Designing a minibinder against a response regulator

The target, a response regulator transcription factor from Desulfolutivibrio (possibly a single domain of it), presents a site that mixes hydrophobic side chains with acidic groups and exposed loop backbone. A binder must cover the oily surface without depriving the neighbouring polar groups of hydrogen-bond partners. All structures here are computed, as is every verdict on whether a change strengthens, weakens or maintains binding; nothing is measured.

Target sequence: MLIVDSDPLALAYHTHILSRHFCVATAQNAAEALNRLRQNGPFSVVVSDLFLPSPDGRSFLSKVRRLCPDIVHIVLADNPTPETIMNVINNNTIFGFFCKSAPPTKVIRKIRAALELHRQQTSLPLPYTRDVLSQEERSFLNELACSRPC

Starting binder sequence: SYAARFERMLSISAKYEKKKDYPVMAYIKSVILRVADFDRRMEIGSISPSLRKKISDSLKKNADKVPLSEYNKRKAQEFINQ

Predicted starting complex, target first:
């Protein structure tokens, strides 16, 4: 999964917590995040800050949806107004929206649900093949599928 | 490289084809299709004409026995038609 946040403290905090459960790549801005998507992809889930600066005026959410339509997007926002929440939901396809202060267990459960939704949308088989594939084959294929943490 | 990753996925698929493990082949082919769609959308350009033929031939082989989802059957046909 990819975490995107311009606040280095918030990024470090969420990365620390989520890396215990998932394979996490990080980015501090939209340009770095898009580079991660190109260089380290494919990804199943993106968790991003709501407002990532962009000089071309297009939102990061919109760019990700165009480039990677199968990615499940979750937003973490700092003290969003109800109007902001409604605008994001009405104008974007997102799977979850949380305050950055949300309990980590809720965010972790939503990410697990996002991984399952991604599997269903792409129709990737469940890992019932785990016992048949070698450990090396499993690790290689799972990394490419972005379906499980390291 | 991405090209090397495709070759390795094809090699693993051939191993399980010899074993006639069609559910495992379906998983491997779905990963191939995901990475191929990513390569196309990001304009990475790692799929040479010869590699494209290898992937297409693999997707066609035993297609009636390999239990791809309807989503992945459509993705496979789109790849073959490119």
């Amino acid at each position: 999964m990819l975490i995107v946040d311009s606040d280095p403290l918030a990024l470090a905090y969420h990365t620390h917590i989520l890396s215990r459960h998932f394979c996490v790549a990080t980015a501090q801005n939209a340009a770095e995040a898009l580079n991660r998507l190109r260089q380290n992809g494919p990804f199943s889930v993106v968790v991003s800050d709501l407002f990532l600066p962009s000089p071309d005026g297009r939102s990061f959410l919109s760019k990700v949806r165009r480039l990677c339509p199968d990615i499940v997007h979750i937003v973490l926002a700092d003290n969003p107004t109800p109007e902001t929440i409604m605008n994001v939901i009405n104008n974007n396809t997102i799977f979850g929206f949380f305050c950055k202060s949300a309990p980590p267990t809720k965010v972790i459960r939503k990410i697990r649900a996002a991984l399952e939704l991604h599997r269903q949308q792409t129709s990737l088989p469940l890992p019932y093949t785990r016992d048949v594939l070698s450990q090396e084959e499993r690790s290689f294929l799972n990394e490419l599928a972005c379906s499980r943490p390291c | 490289s991405y090209a090397a990753r495709f070759e390795r996925m094809l090699s693993i698929s051939a191993k399980y084809e010899k074993k006639k493990d069609y559910p495992v082949m379906a998983y491997i082919k779905s990963v191939i299709l995901r990475v191929a769609d990513f390569d196309r959308r990001m304009e990475i350009g790692s799929i040479s004409p010869s590699l494209r033929k290898k992937i297409s031939d693999s997707l066609k082989k035993n297609a009636d026995k390999v239990p791809l989802s309807e989503y992945n059957k459509r993705k496979a046909q789109e790849f073959i038609n490119q």

The 82-residue binder lays helices 1 and 2 across the target helix bearing Phe140, Leu141 and Leu144. Helix 2 continues toward target Leu37 and Pro42, while helix 4 meets target Asp70 and Thr122. Each design alters the binder and is compared with the template, the best design up to that point.

1. The first design is p.Arg5Asn + p.Arg41Asn. Binder Arg5, in helix 1, lies against target Phe140 and Leu144, and binder Arg41, in helix 2, against target Pro69. Predicted binding is essentially unchanged, and the template stays. Asn5 keeps the same partners, while Asn41 touches target Leu67 and hydrogen-bonds to its backbone. Neither positive charge appears essential here, although opposing effects could cancel.

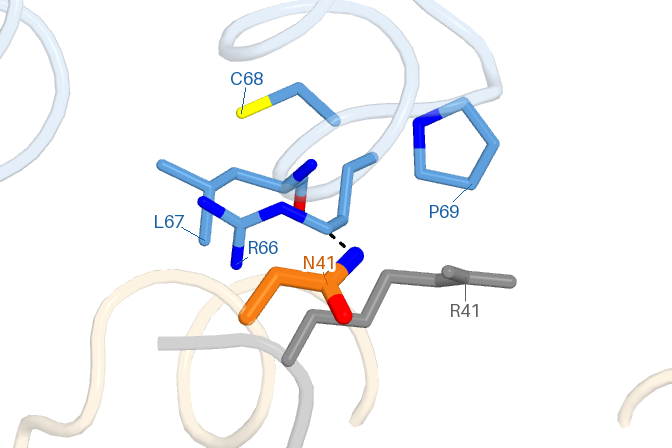
The p.Arg41Asn change beside target Leu67, Cys68 and Pro69, with the old side chain gray, the new one orange and target residues blue. Throughout, dashed lines are the polar contacts of just the one model drawn; the description keeps to bonds found in a majority of the models.

2. The change p.Val24Ile enlarges a helix 2 residue that contacts target Thr129, Val132 and Leu133. Predicted affinity rises, and this design becomes the template. Ile24 keeps target Leu133 and exchanges the other partners for Tyr128, which binder Tyr27 now also reaches. The extra carbon may suit this hydrophobic patch, but contacts are lost as well as gained, so the cause is uncertain.

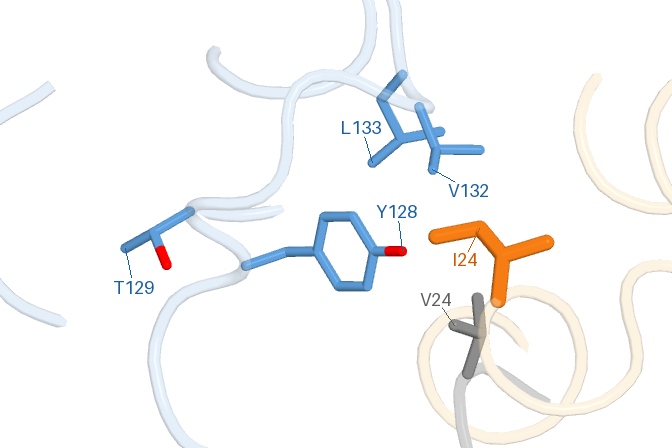
The p.Val24Ile change with target Tyr128, Thr129, Val132 and Leu133.

3. Both changes in p.Val31Leu + p.Arg34Gln fall in helix 2. Binder Val31 touches target Leu144; binder Arg34 stretches along target Pro42, Leu124, Ala145 and Cys146, hydrogen-bonding to Ser44 and the Leu144 backbone. The pair is expected to hurt and is dropped. Leu31 contacts target Leu141 and Ala145 instead, and Gln34 retains only Leu124. Binder Val35 also leaves target Leu144, so poorer coverage of that leucine may contribute.

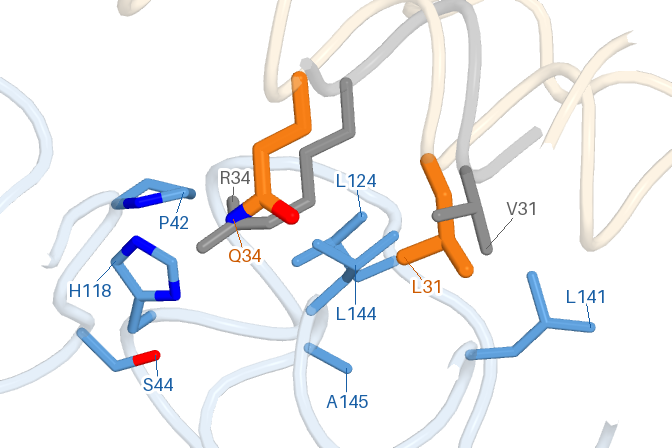
The p.Val31Leu and p.Arg34Gln changes among target Pro42, Ser44, Leu124, Leu141, Leu144 and Ala145.

4. In p.Phe38Tyr + p.Tyr71Arg, the outgoing helix 2 phenylalanine rests on target Gly41 and Pro42, and the helix 4 tyrosine on target Thr122 and Ser123. The design is predicted to bind more tightly and replaces the template. Tyr38 adds contacts with target Leu37 and Cys68 and a hydrogen bond to the Leu37 backbone. Arg71 keeps the old partners, forms a salt bridge with target Asp70 and bonds to the Gln121 backbone. Each adds polar pairing without sacrificing packing, so either could account for the gain.

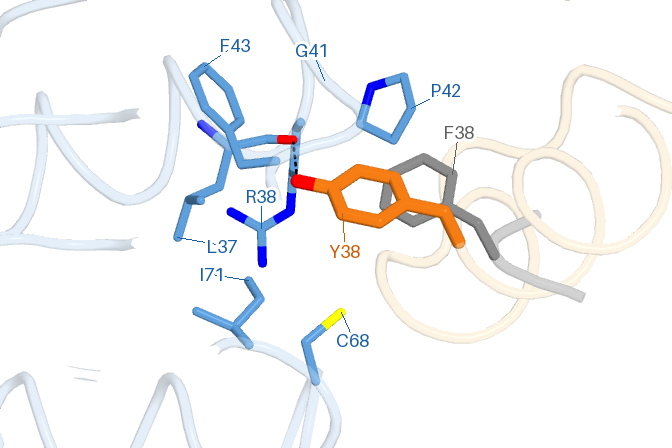
The p.Phe38Tyr change with target Leu37, Gly41, Pro42 and Cys68.

5. Next comes p.Arg41Ile + p.Ile44Tyr. Binder Arg41 touches target Pro69, and binder Ile44, in the loop after helix 2, touches target Arg38. Predicted affinity falls sharply, so the template is retained. The complex cannot be modelled reliably, leaving no contacts to interpret. A branched hydrophobe at 41 or a bulky ring at 44 might fit badly, but the two cannot be separated.

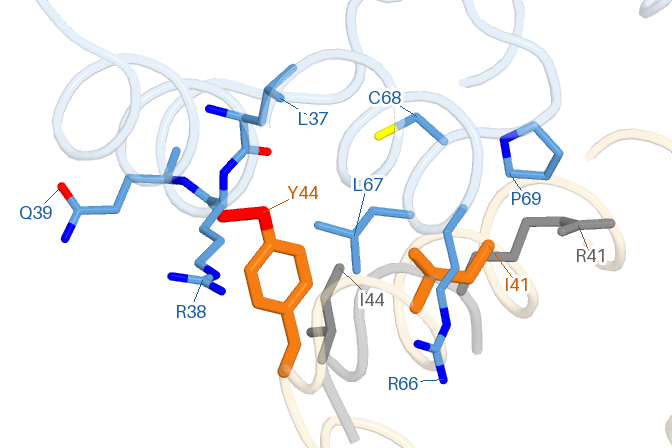
The p.Arg41Ile and p.Ile44Tyr changes near target Arg38, Leu67 and Pro69.

6. The change p.Pro23Val replaces a residue early in helix 2 that has no persistent target contact in this template. It is expected to reduce affinity and is not kept. Val23 only grazes target Tyr128, so contacts explain little. Proline often favors the start of a helix and may help shape the binder here.

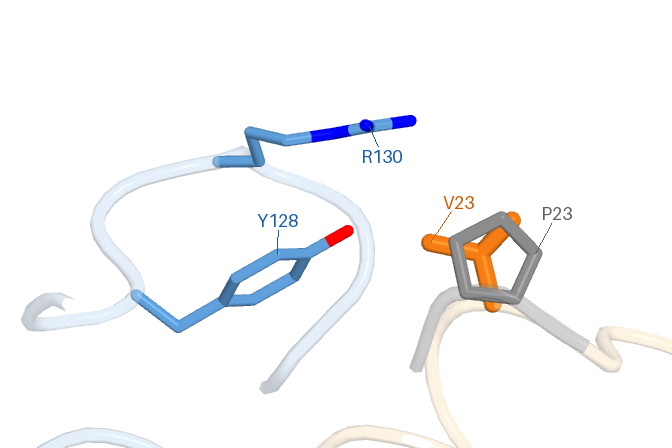
The p.Pro23Val change near target Tyr128 and Arg130.

7. With p.Arg34Val, the binder gives up a side chain that contacts target Pro42, Leu124, Ala145 and Cys146 and hydrogen-bonds to Ser44, His118 and the backbones of Phe43 and Leu144. Predicted affinity holds about level, and the template keeps its arginine. Val34 simply nestles against target Thr122 and Leu124. The arginine's network may barely repay the cost of desolvating and immobilizing a long, charged side chain.

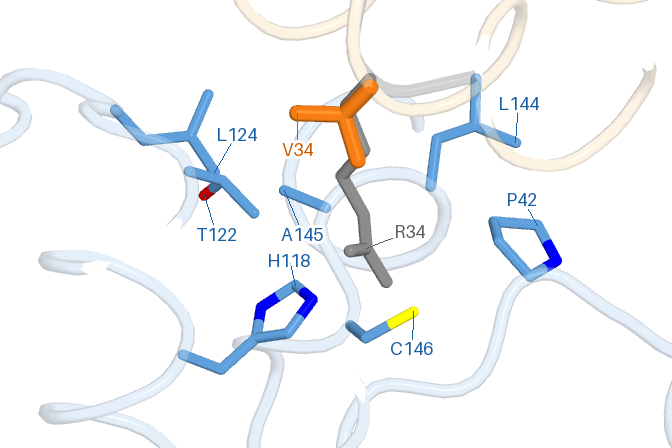
The p.Arg34Val change with target Pro42, His118, Thr122, Leu124 and Ala145.

8. The design p.Tyr16Leu + p.Val31Gly involves helices 1 and 2. Binder Tyr16 lies along target Val132, Leu133 and Glu137, hydrogen-bonding to Glu137 and the Val132 backbone; binder Val31 touches target Leu144. Predicted binding is greatly reduced, and both changes are discarded. Leu16 keeps the hydrophobic partners but cannot make those hydrogen bonds. Gly31 makes no lasting contact, and binder Arg5 and Val35 also lose target Leu144. Lost bonding, lost packing and glycine's tendency to loosen helices could all contribute.

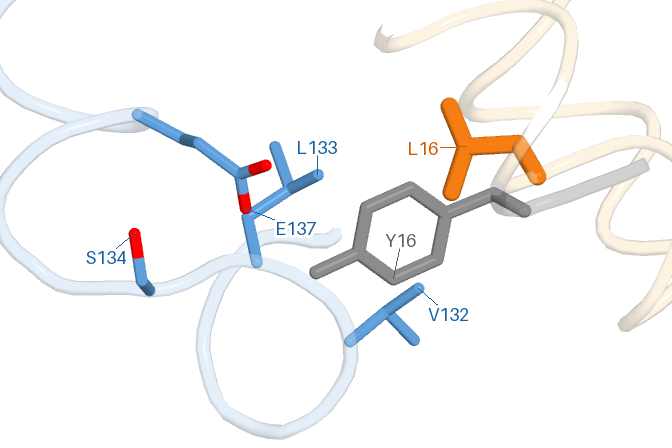
The p.Tyr16Leu change beside target Val132, Leu133 and Glu137.

9. In helix 4, p.Asn72Asp alters a residue that hydrogen-bonds to the backbone of target Ser123. The design is predicted to bind more weakly, leaving the template in place. Asp72 merely brushes that serine. The two side chains are similar in shape, but aspartate lacks the amide that can donate a hydrogen bond to a backbone carbonyl, which probably explains the loss.

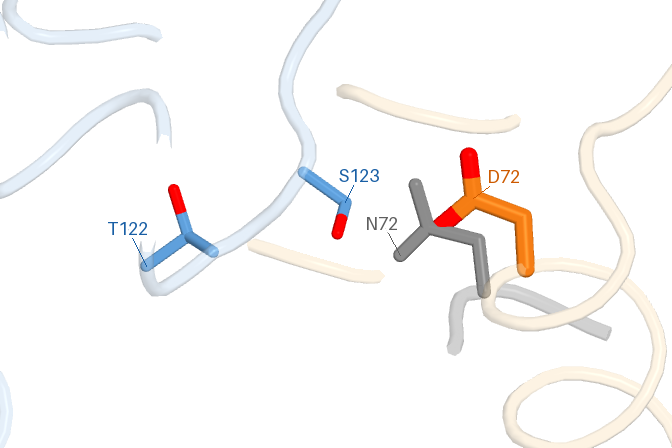
The p.Asn72Asp change beside target Thr122 and Ser123.

10. The pair p.Tyr38Ala + p.Arg71Lys revisits the positions of design 4. Binder Tyr38 contacts target Leu37, Gly41, Pro42 and Cys68, while binder Arg71 pairs with target Asp70 and bonds to the Gln121 backbone. These changes are expected to hurt severely and are rejected. No dependable binding arrangement emerges. Removing the ring is the more drastic change, since lysine preserves the charge, but lysine also offers less scope for hydrogen bonding and may share responsibility.

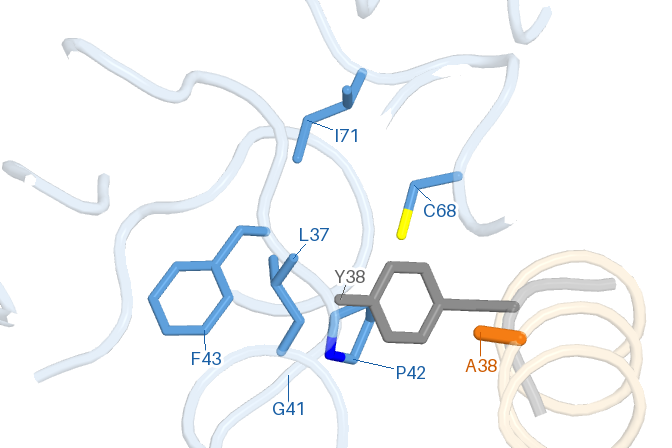
The p.Tyr38Ala change with target Leu37, Gly41, Pro42 and Cys68.

11. In p.Arg34Asp + p.Lys75His, binder Arg34 starts with the network described in design 7, and binder Lys75, in helix 4, with glancing contacts to target Asp70 and Thr122. Predicted affinity falls steeply; the template stands. Asp34 scarcely reaches target Thr122, and His75 has no regular partner. Because valine is tolerated at 34, losing arginine seems an insufficient explanation. A negative charge near backbone carbonyls may be costly, as may removing a positive charge near target Asp70.

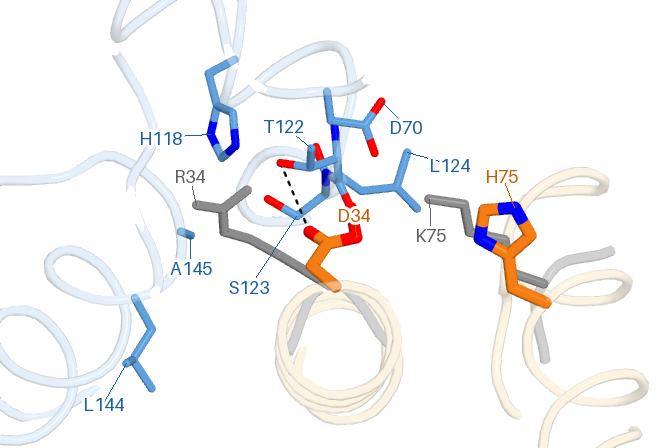
The p.Arg34Asp and p.Lys75His changes near target Asp70, His118, Thr122 and Leu124.

12. The design p.Asp21Ser + p.Arg34Asp replaces the same arginine, whose partners include target Ser44 and His118, together with a binder loop residue that skims target Val132. It is predicted to bind much more weakly and is set aside. Its placement on the target is too uncertain to analyse. Two large losses now share Asp34, which strengthens the suspicion against it, though it is never tested alone.

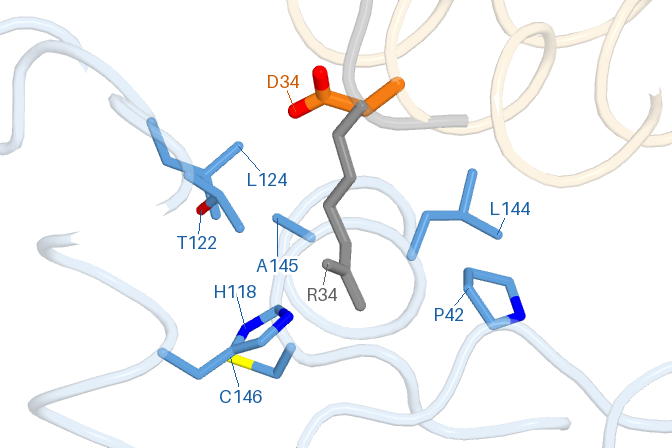
The p.Arg34Asp change with target Pro42, His118, Thr122 and Leu124.

13. The design p.Tyr2Arg + p.Ile24Val combines a helix 1 change with a return to the starting residue at 24. Binder Tyr2 touches target Gly41 and hydrogen-bonds to the backbones of Arg38 and Gly41; binder Ile24 contacts target Tyr128, Val132 and Leu133. Predicted binding is improved, making this the new template. Val24 keeps all those partners, and Arg2 bonds to the backbone of target Arg38. Since isoleucine was preferred in design 2, Arg2 is the likelier contributor, but it is not isolated and the contacts show no obvious gain.

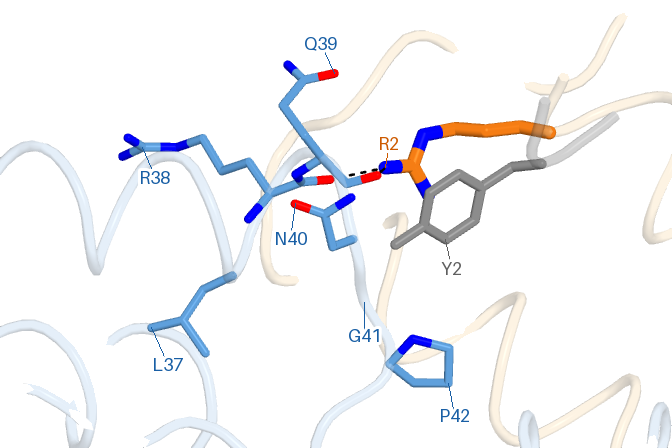
The p.Tyr2Arg change beside target Arg38, Gln39 and Gly41.

14. In p.Val31Ile + p.Arg34Asn, the outgoing valine touches target Leu144, and the arginine contacts target Pro42, Leu124 and Ala145 while bonding to Ser44, His118 and nearby backbone. The pair is expected to enhance affinity and is carried forward as the template. Ile31 spans target Leu141, Leu144 and Ala145, keeping the Leu144 contact that Leu31 lacked. Asn34 hydrogen-bonds to both the side chain and backbone of target Thr122. Fuller hydrophobic packing and a short, neutral bonding partner may both help.

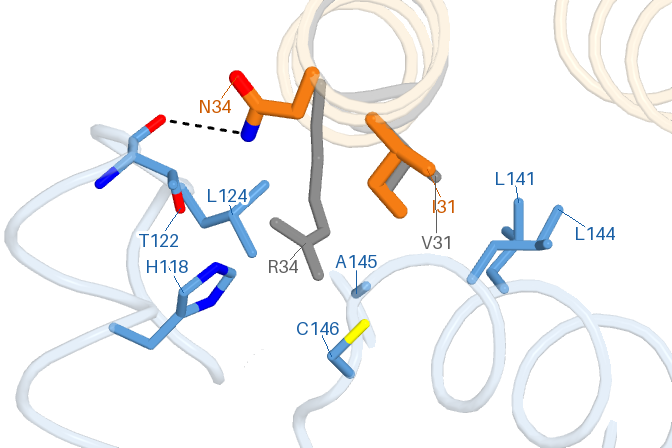
The p.Val31Ile and p.Arg34Asn changes with target Thr122, Leu141, Leu144 and Ala145.

15. The change p.Val24Ala shortens a binder side chain that rests against target Thr129, Val132 and Leu133. Predicted affinity falls, and valine stays. Ala24 makes only marginal contact with target Tyr128, and farther along the helix binder Asn34 loses its bond to the side chain of target Thr122. Alanine is probably too small to fill a patch that accommodates either valine or isoleucine.

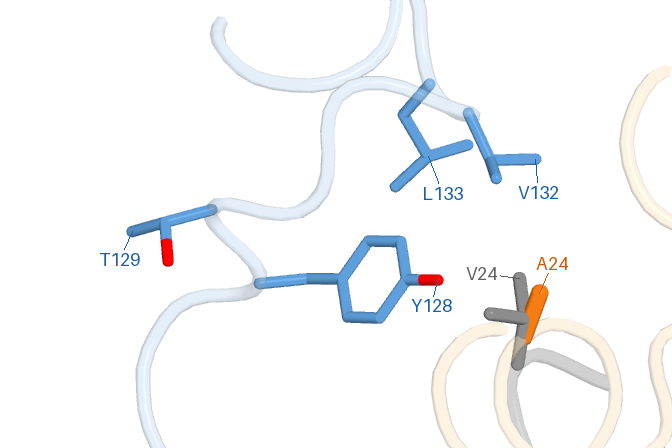
The p.Val24Ala change with target Tyr128, Thr129, Val132 and Leu133.

16. With p.Asn34Ala, the binder loses the amide that hydrogen-bonds to target Thr122. The change is expected to hurt and is not adopted. Ala34 touches only target Leu124, and the salt bridge between binder Arg71 and target Asp70 also disappears. This single change suggests that Asn34 contributes in its own right, probably through its hydrogen bonds, although it does not show how the gain in design 14 is divided.

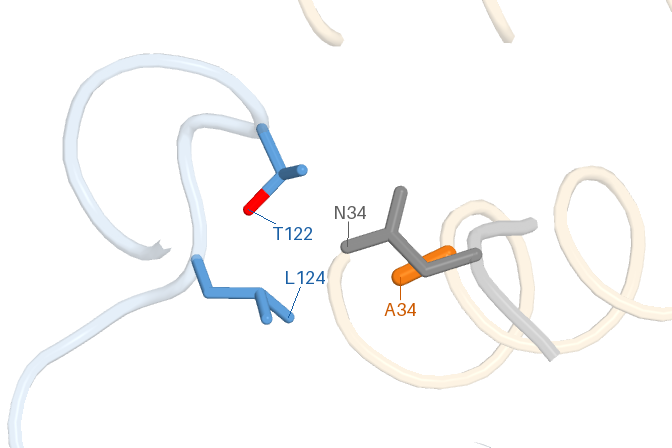
The p.Asn34Ala change beside target Thr122 and Leu124.

17. In p.Arg2Lys + p.Arg41Leu, binder Arg2 begins bonded to the backbones of target Arg38 and Gln39, and binder Arg41 lies along target Leu67, Cys68 and Pro69. Predicted binding is strongly reduced, so the template is kept. Lys2 finds no stable partner, Leu41 retains only target Leu67, and binder Asn34 loses its bonds to target Thr122. Charge alone may not suffice at position 2. Position 41 may prefer a polar tip, as asparagine was tolerated whereas both hydrophobic replacements accompany large losses.

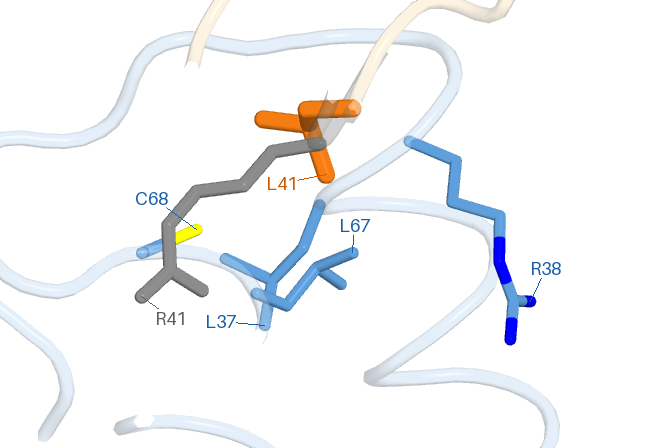
The p.Arg41Leu change near target Leu37, Arg38, Leu67 and Cys68, with the old binder laid onto the new pose.

The best design overall is design 14, which differs from the start by p.Tyr2Arg + p.Val31Ile + p.Arg34Asn + p.Phe38Tyr + p.Tyr71Arg. It is predicted to bind far more tightly than the starting binder, and its interface is modelled with confidence.

Final binder sequence: SRAARFERMLSISAKYEKKKDYPVMAYIKSIILNVADYDRRMEIGSISPSLRKKISDSLKKNADKVPLSERNKRKAQEFINQ

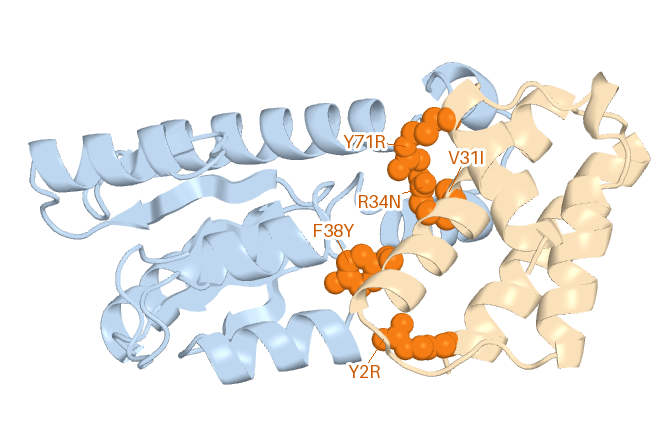
The whole final complex, with the target pale blue, the binder pale orange and side chains that differ from the start as orange spheres.

For this target, the predictions favor a hydrophobic centre bordered by hydrogen-bond donors. Binder Met9, Ile12 and Tyr27, never varied, join Ile31 in covering target Phe140, Leu141 and Leu144. Binder position 24 suits valine or isoleucine against target Val132 and Leu133. The favored design places tyrosines at 16 and 38, combining ring packing with bonds to target Glu137 and the Leu37 backbone, respectively. Around the edge, it uses Arg2 against the backbone of target Arg38, Asn34 against target Thr122, Arg71 against target Asp70, and Asn72 against the backbone of target Ser123.

The predictions disfavor alanine at binder positions 24 and 34, aspartate at 72, and valine in place of Pro23. On the weaker evidence of paired changes, they also argue against aspartate at 34, leucine or glycine at 31, removing the rings at 16 or 38, hydrophobic residues at 41, and lysine in place of Arg2 or Arg71.